Interviewer: The target is the thiamine biosynthesis protein ThiS from Thermodesulfobacteriota: MDIICNGEQKNISPLTTLQDLALTLGLNPRGIVAELNGKIVEHGSFAEHTLREGDRVELIRFVGGG

The starting antibody Fv, numbered sequentially along each chain, is: VH: EVQLVESGGGLVQPGGSLRLSCAASGFTISNKDIHWVRQAPGKGLEWVARIYPLVSYARYADSVKGRFTISADTSKNTAYLQMNSLRAEDTAVYYCAKEVVTRKLPGFDVWGQGTLVTVSS VL: DIQMTQSPSSLSASVGDRVTITCRASQDLYDGNNNDLAWYQQKPGKAPKLLIYWASRLQSGVPSRFSGSGSGTDFTLTISSLQPEDFATYYCQQLYDMPRTFGQGTKVEIK

Computed backbone of the complex, before any changes:
Amino acid sequence: MDIICNGEQKNISPLTTLQDLALTLGLNPRGIVAELNGKIVEHGSFAEHTLREGDRVELIRFVGGG
Amino acid sequence: EVQLVESGGGLVQPGGSLRLSCAASGFTISNKDIHWVRQAPGKGLEWVARIYPLVSYARYADSVKGRFTISADTSKNTAYLQMNSLRAEDTAVYYCAKEVVTRKLPGFDVWGQGTLVTVSS
Amino acid sequence: DIQMTQSPSSLSASVGDRVTITCRASQDLYDGNNNDLAWYQQKPGKAPKLLIYWASRLQSGVPSRFSGSGSGTDFTLTISSLQPEDFATYYCQQLYDMPRTFGQGTKVEIK
């Protein structure tokens, strides 16, 4: 199925979660926040969000200390 | 007690600039969506901007893009709206509001009292 | 952007009346779990107050005479027995996507 991730179309397997997507892209989930279809999702909830056809995802890295 | 308090409103000439503050108490803004919403006199509510302070991720209404900048200082637990190139149609009461990002309470559950911005010659 | 249209723009009613306000979204607000719609009450000179979230859930501290219903694109706020303190303007808001857009408001006046 196809999604838009950081402005680019990506083909992903069915039942892929936000956590799976982050790991596939080589990202540490603890180092990012997601916006899924206009809603902020913190890393602790990534595994609870199964992606759907046409979903829009922005993955945002932390820029400061913390 | 959870509270938001806006400040910095006032009278300004067209083309001018103004910076609004939204000070939070009773909760930490770093992991909350903080919004600005405005209401022109006698008119309805218009969403203006949002920031998620933890990653400084901002969104803007088309009507203010390129003129307004939302920001946050987590050490002061305060969000800001820098308004540049102000126009008469920017005249409004400006509210800040908190959105819960969890799946339990989607809505703007805490609002400040508002601060009036008047853009007039 | 998702446009939100309320009806009516204003109404007059008596204490004890059942009041119904409708809100229509320009697209489906169902996110796979919930309908991302909220209702607010605003009294003159005050900030809006959250009444209803997820289209039908009552916010803590809101009287049970307020209720929300609907799904998809069509939503309703109902006040089962209007009280004098319910004189206000009511707004719906979608939280499905950015920007978070509001309806134009419905002013409720007591006869």

Designer: Every structure and binding outcome here is a computer prediction, not a measurement.

Interviewer: The first trial combines heavy-chain D33→N and P106→D. Does it bind better or worse than the starting design?

Designer: Better; predicted binding improves, and this becomes the template. In CDR-H3, P106 has no stable contact, whereas D106 forms a salt bridge with target K39. Position 33 in CDR-H1 only grazes target I40 either way, and light-chain M98 now rests against target G38. The bridge is a tempting explanation, but the substitutions arrive together, so neither can take the credit.

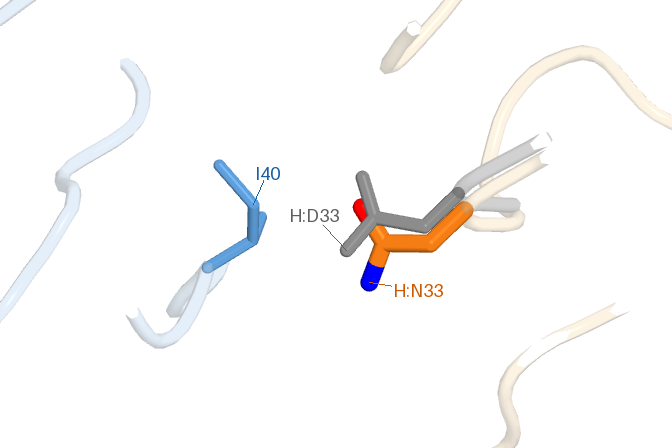
Heavy-chain D33→N beside target I40, with the old side chain gray, the new one orange and the target blue. These views use one predicted model apiece and draw its polar contacts as dashes; a bond that most other predictions lack is treated as absent in the text.

Interviewer: Would heavy-chain N33→D, Y52→F and Y57→V disrupt binding?

Designer: Yes, predicted binding suffers. In CDR-H2, F52 still packs against target V33 and I40 but lacks the hydroxyl to hydrogen-bond with E42. V57 keeps only target I60, giving up I40 and the hydrogen bond to E35. Position 33 stays peripheral, so I suspect the lost tyrosine contacts.

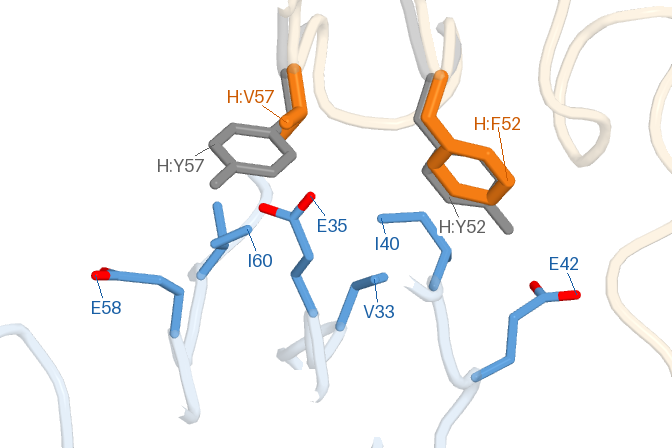
Heavy-chain Y52→F and Y57→V with target V33, E35, I40, E42, E58 and I60.

Interviewer: Is heavy-chain D106→T expected to keep, gain or lose binding?

Designer: Likely to keep it, and the template stays as it is. Threonine loses the salt bridge to target K39, and light-chain D31 loses a backbone hydrogen bond to target R52. That bridge therefore looks dispensable, and the earlier gain may owe more to N33 or to removing the proline.

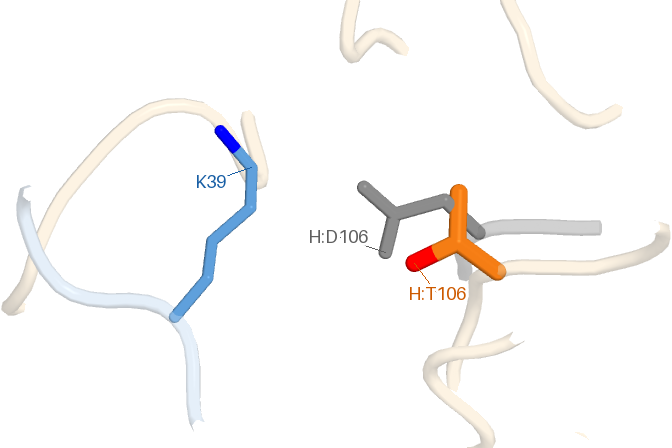
Heavy-chain D106→T with target K39.

Interviewer: Do heavy-chain R50→L and light-chain R100→A make a weaker binder?

Designer: Yes, far weaker in the prediction, with no reliable binding arrangement. In the template, R50 in CDR-H2 pairs with target E35 and lies against I40, while R100 in CDR-L3 hydrogen-bonds to the backbone of target G38. Neither leucine nor alanine can supply those polar interactions, though this trial cannot separate the losses.

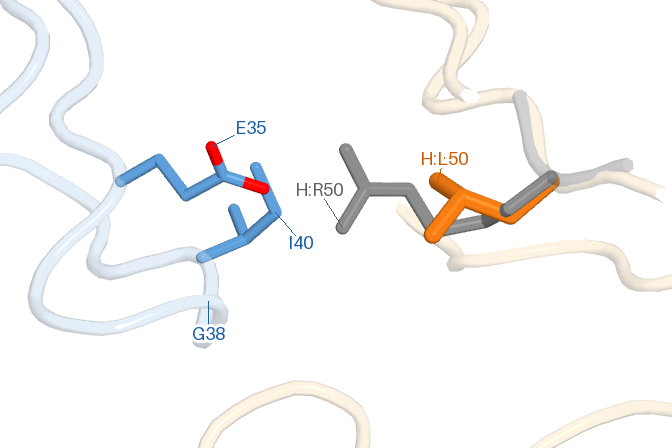
Heavy-chain R50→L laid onto the earlier design's pose, with target E35, G38 and I40.

Interviewer: Suppose I order light-chain G32→H, D97→T and R100→K. Is that better or worse than the template?

Designer: Worse; predicted binding drops. H32 in CDR-L1 gains packing and a hydrogen bond with target R52, which glycine only brushes, although light-chain D31 loses its backbone bond there. T97 gives up the salt bridge to target R56, and K100 loses the hydrogen bond to G38. The new contacts apparently fail to offset the losses.

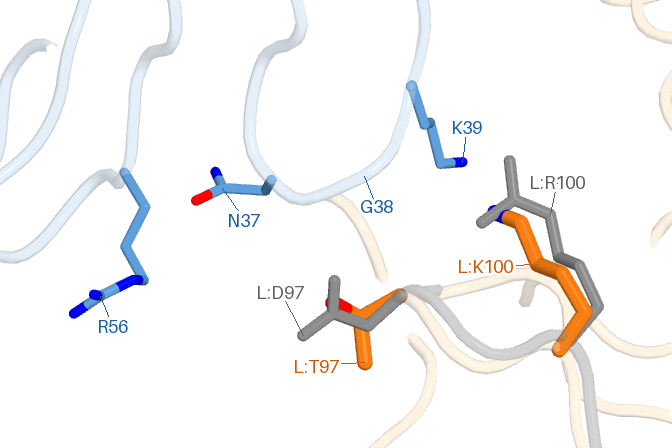
Light-chain D97→T and R100→K with target N37, G38, K39 and R56.

Interviewer: Would heavy-chain R50→K alone disrupt binding?

Designer: Yes, severely: the prediction no longer settles on a convincing complex. Lysine keeps the positive charge, so charge alone seems insufficient. Arginine's longer reach and flat guanidinium group probably let it pair with target E35 while lying against I40, which neither lysine nor leucine would reproduce.

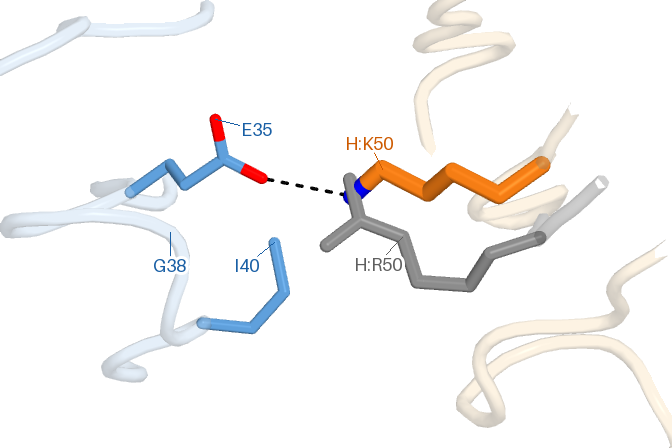
Heavy-chain R50→K with target E35, G38 and I40.

Interviewer: Should heavy-chain Y57→W keep, gain or lose binding?

Designer: It is likely to lose a great deal, and no dependable pose emerges. Tyrosine hydrogen-bonds to target E35 while packing against E35, I40 and I60. Tryptophan is aromatic too, but it is bulkier and places its donor differently, so I infer that it cannot make the same fit.

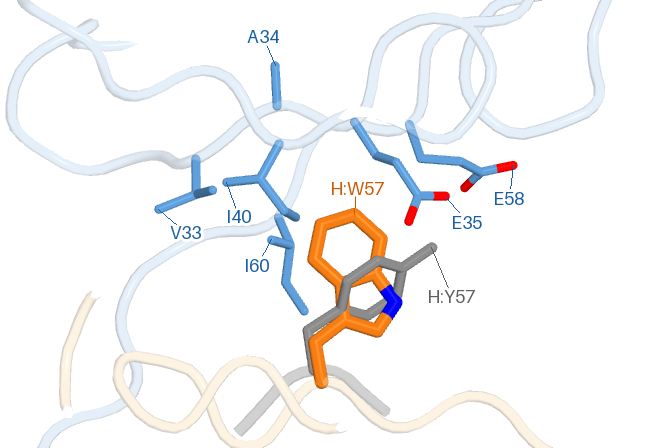
Heavy-chain Y57→W with target V33, A34, E35, I40, E58 and I60.

Interviewer: Does light-chain L95→S weaken the binder?

Designer: No, it is predicted to be stronger and becomes the template. Leucine in CDR-L3 hardly meets target K39, whereas serine hydrogen-bonds to it, with a backbone bond as well. A small polar residue plausibly suits this lysine better. Elsewhere, light-chain D31 loses its salt bridge to K39, but light-chain D36 now packs against that lysine, light-chain Y30 gains a backbone bond to target R52, and heavy-chain N33 settles against target I40.

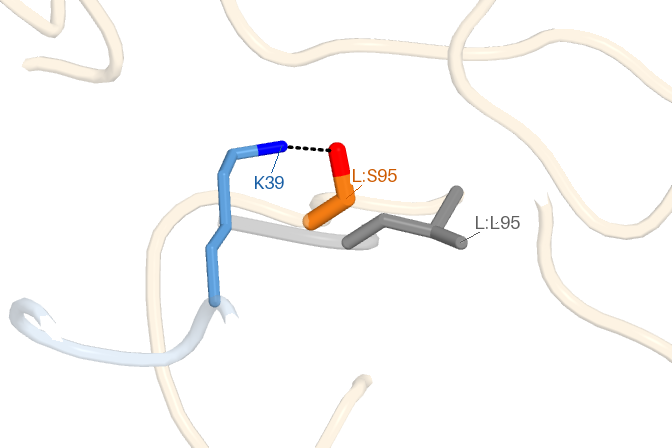
Light-chain L95→S with target K39.

Interviewer: Do heavy-chain V55→T and R59→N bind better or worse than the template?

Designer: Far worse; predicted binding falls and the antibody sits differently. In CDR-H2, V55 packs into the hydrophobic patch of target V33, I60 and F62, and R59 forms a salt bridge with E35. In the variant, T55 contacts target T24 instead, and N59 has no lasting partner. Either added polarity at the patch or the lost charge could be responsible.

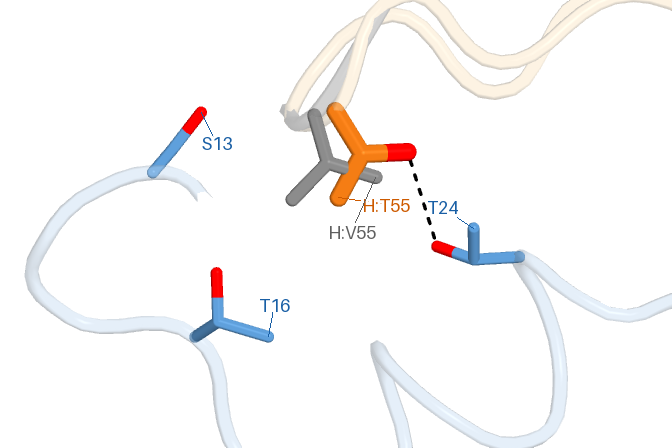
Heavy-chain V55→T, with the old binder laid onto the new pose, beside target S13, T16 and T24.

Interviewer: Would heavy-chain Y57→N with light-chain S95→R disrupt binding?

Designer: Yes, the predicted loss is large, and no trustworthy pose remains. Asparagine is probably too short to bond with target E35 while covering I40 and I60. Arginine would put a bulky positive group where serine hydrogen-bonds to target K39. Either could do the damage.

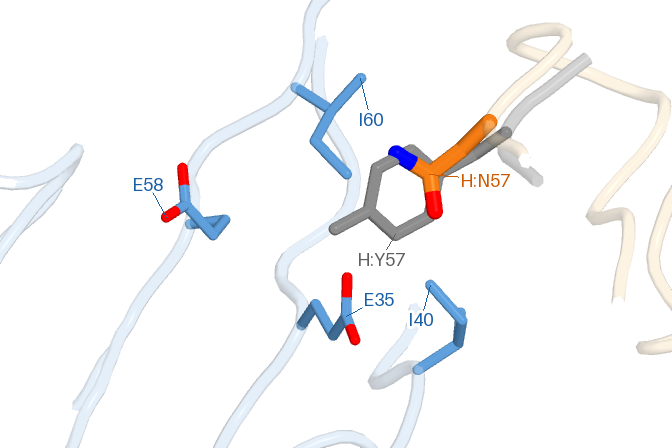
Heavy-chain Y57→N with target E35, I40, E58 and I60.

Interviewer: Are heavy-chain R59→N and light-chain Y96→R expected to keep, gain or lose binding?

Designer: Likely to lose it, by a wide margin. N59 only grazes target E35, so the salt bridge is gone. Y96 in CDR-L3 packs against target N37 and shares a backbone hydrogen bond with G38, whereas R96 sits near the like charge of target R52. Heavy-chain R50 also loses its contacts with target G38 and I40, suggesting a wider disturbance.

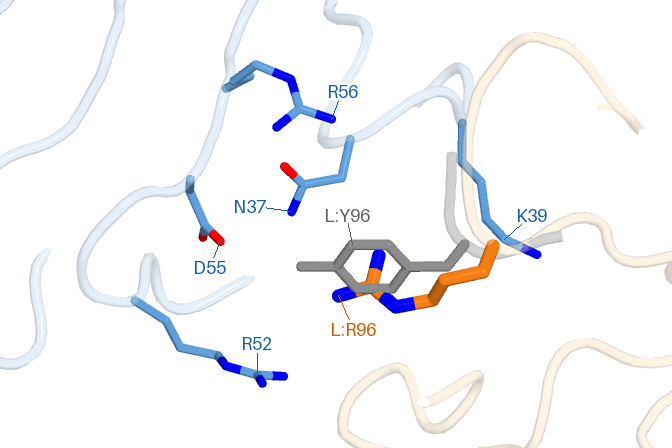
Light-chain Y96→R with target N37, K39, R52, D55 and R56.

Interviewer: Does heavy-chain Y57→I make a weaker binder?

Designer: Yes, weaker by prediction. Like valine, isoleucine keeps target I60 but loses E35 and I40. Heavy-chain R50's bond to target G38 and light-chain Y96's packing on target N37 also go. Hydrophobicity alone appears unable to replace tyrosine's reach and hydroxyl.

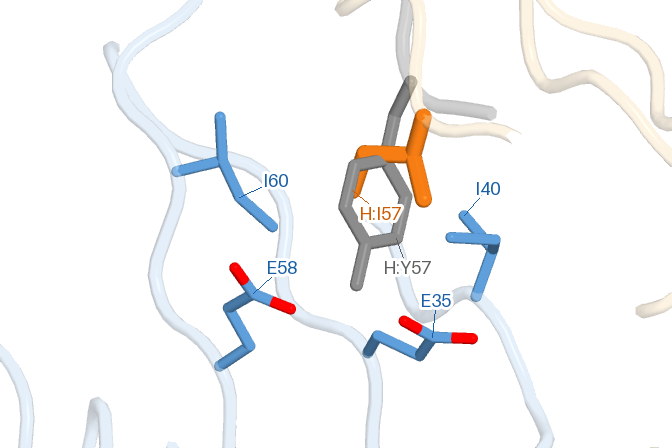
Heavy-chain Y57→I with target E35, I40, E58 and I60.

Interviewer: What about ordering heavy-chain Y57→F and R59→D with light-chain Y96→L: better or worse?

Designer: Much worse in the prediction, which finds no credible docking. Phenylalanine removes the hydroxyl that bonds to target E35, and aspartate replaces that glutamate's positive partner with a charge likely to repel it. Leucine removes the ring that packs on target N37. The individual costs cannot be separated.

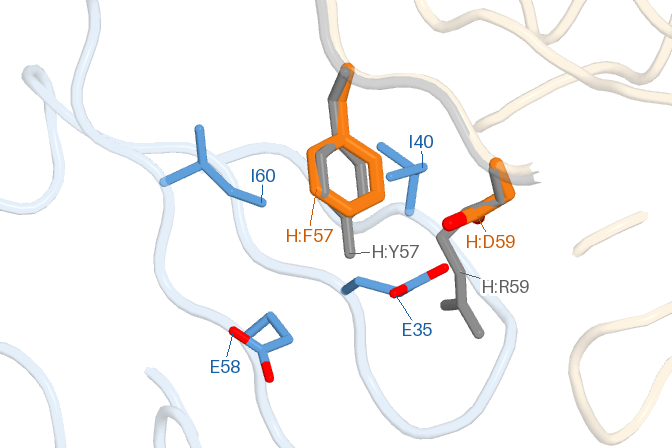
Heavy-chain Y57→F and R59→D laid onto the earlier design's pose, with target E35, I40, E58 and I60.

Interviewer: Would light-chain D36→Y disrupt binding?

Designer: Yes, predicted binding declines. Tyrosine in CDR-L1 still packs against target K39 but cannot keep aspartate's salt bridge, and light-chain S95 loses a hydrogen bond to the same lysine. Heavy-chain E99 picks up a bridge to K39, apparently without compensating. Unlike heavy-chain D106, this acid seems to matter.

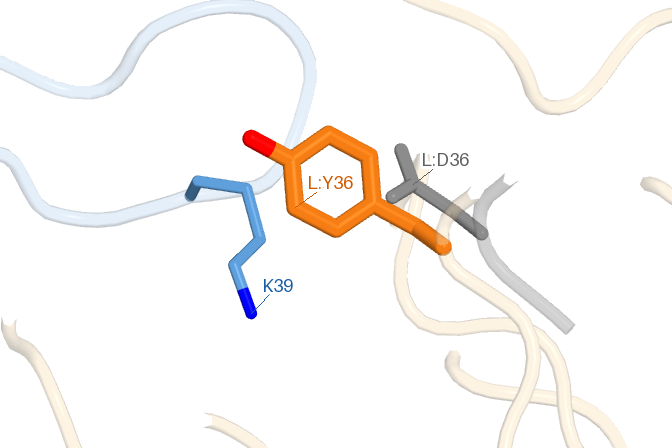
Light-chain D36→Y with target K39.

Interviewer: Is heavy-chain Y52→W expected to keep, gain or lose binding?

Designer: Likely to lose much of it. Tryptophan still lies against target I40 and E42, but loses the packing on V33 and the hydrogen bond to E42. Phenylalanine also lacks that bond, so the site seems to favor a ring of tyrosine's size tipped with a hydroxyl.

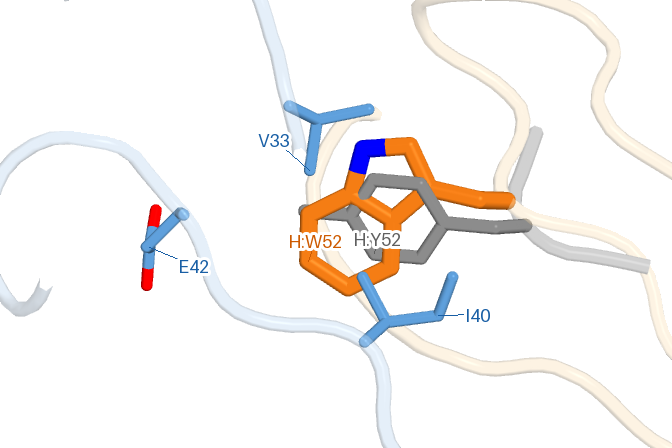
Heavy-chain Y52→W with target V33, I40 and E42.

Interviewer: Do heavy-chain T102→S and F108→M with light-chain D97→G weaken the binder?

Designer: No, predicted binding strengthens, and this becomes the template. Neither CDR-H3 position holds a steady target contact before or after. G97 gives up the salt bridge to target R56 and only skims N37 and G38. Heavy-chain N33's packing on target I40 and light-chain S95's backbone bond to target K39 also disappear. The contacts do not explain this gain; altered loop shape is only a guess.

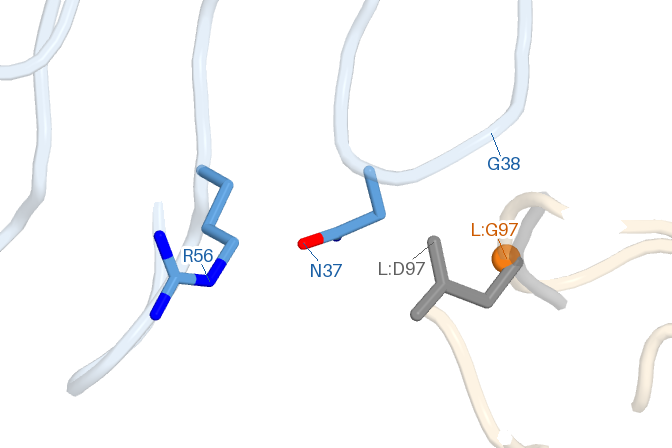
Light-chain D97→G with target N37, G38 and R56.

Interviewer: Does light-chain Y96→N bind better or worse than the template?

Designer: Worse; predicted binding drops. Here Y96 both packs against and hydrogen-bonds to target N37, and its backbone bonds to that of G38. Asparagine retains just a glancing contact with N37. The ring may help seat the loop, which would also fit the losses in variants carrying arginine or leucine here.

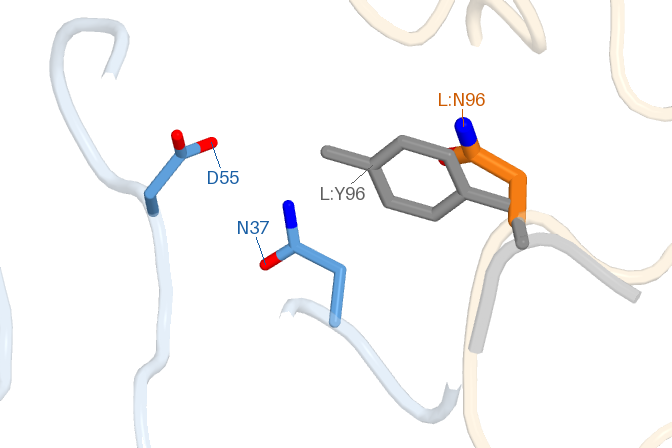
Light-chain Y96→N with target N37 and D55.

Interviewer: Which design comes out best overall?

Designer: The template carrying heavy-chain D33→N, T102→S, P106→D and F108→M with light-chain L95→S and D97→G. It is predicted to bind far better than the start, with a confidently modelled interface. Its sequence is: VH: EVQLVESGGGLVQPGGSLRLSCAASGFTISNKNIHWVRQAPGKGLEWVARIYPLVSYARYADSVKGRFTISADTSKNTAYLQMNSLRAEDTAVYYCAKEVVSRKLDGMDVWGQGTLVTVSS VL: DIQMTQSPSSLSASVGDRVTITCRASQDLYDGNNNDLAWYQQKPGKAPKLLIYWASRLQSGVPSRFSGSGSGTDFTLTISSLQPEDFATYYCQQSYGMPRTFGQGTKVEIK

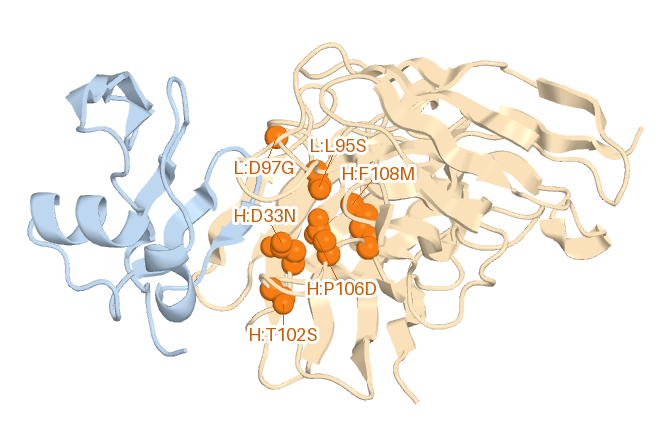
The whole final complex, with the target pale blue, the binder pale orange and side chains that differ from the start as orange spheres.

Interviewer: What does this target want from a binder?

Designer: The predictions favor a closely fitted CDR-H2 against the target's strands. Target E35 takes heavy-chain R50 and R59 as charged partners and Y57 as a hydrogen-bond donor, while target E42 takes the hydroxyl of heavy-chain Y52. Those tyrosines, with heavy-chain L54, V55 and V101, cover the hydrophobic surface of target V33, I40, I60 and F62. The evidence is firmest for R50, Y52 and Y57, each tested alone.

Around target N37, G38 and K39, they favor a light chain with an acid at 36, a small polar serine at 95, tyrosine at 96 and probably arginine at 100. Heavy-chain R103 also pairs with target E48, and light-chain Y30 bonds to target R52, but neither is tested. Salt bridges from heavy-chain 106 and light-chain 97 appear optional.

The predictions argue against lysine at heavy-chain 50, larger rings at heavy-chain 52 or 57, and aliphatic residues at 57. Less certainly, they disfavor removing positive charge near target E35 or adding it near K39 and R52.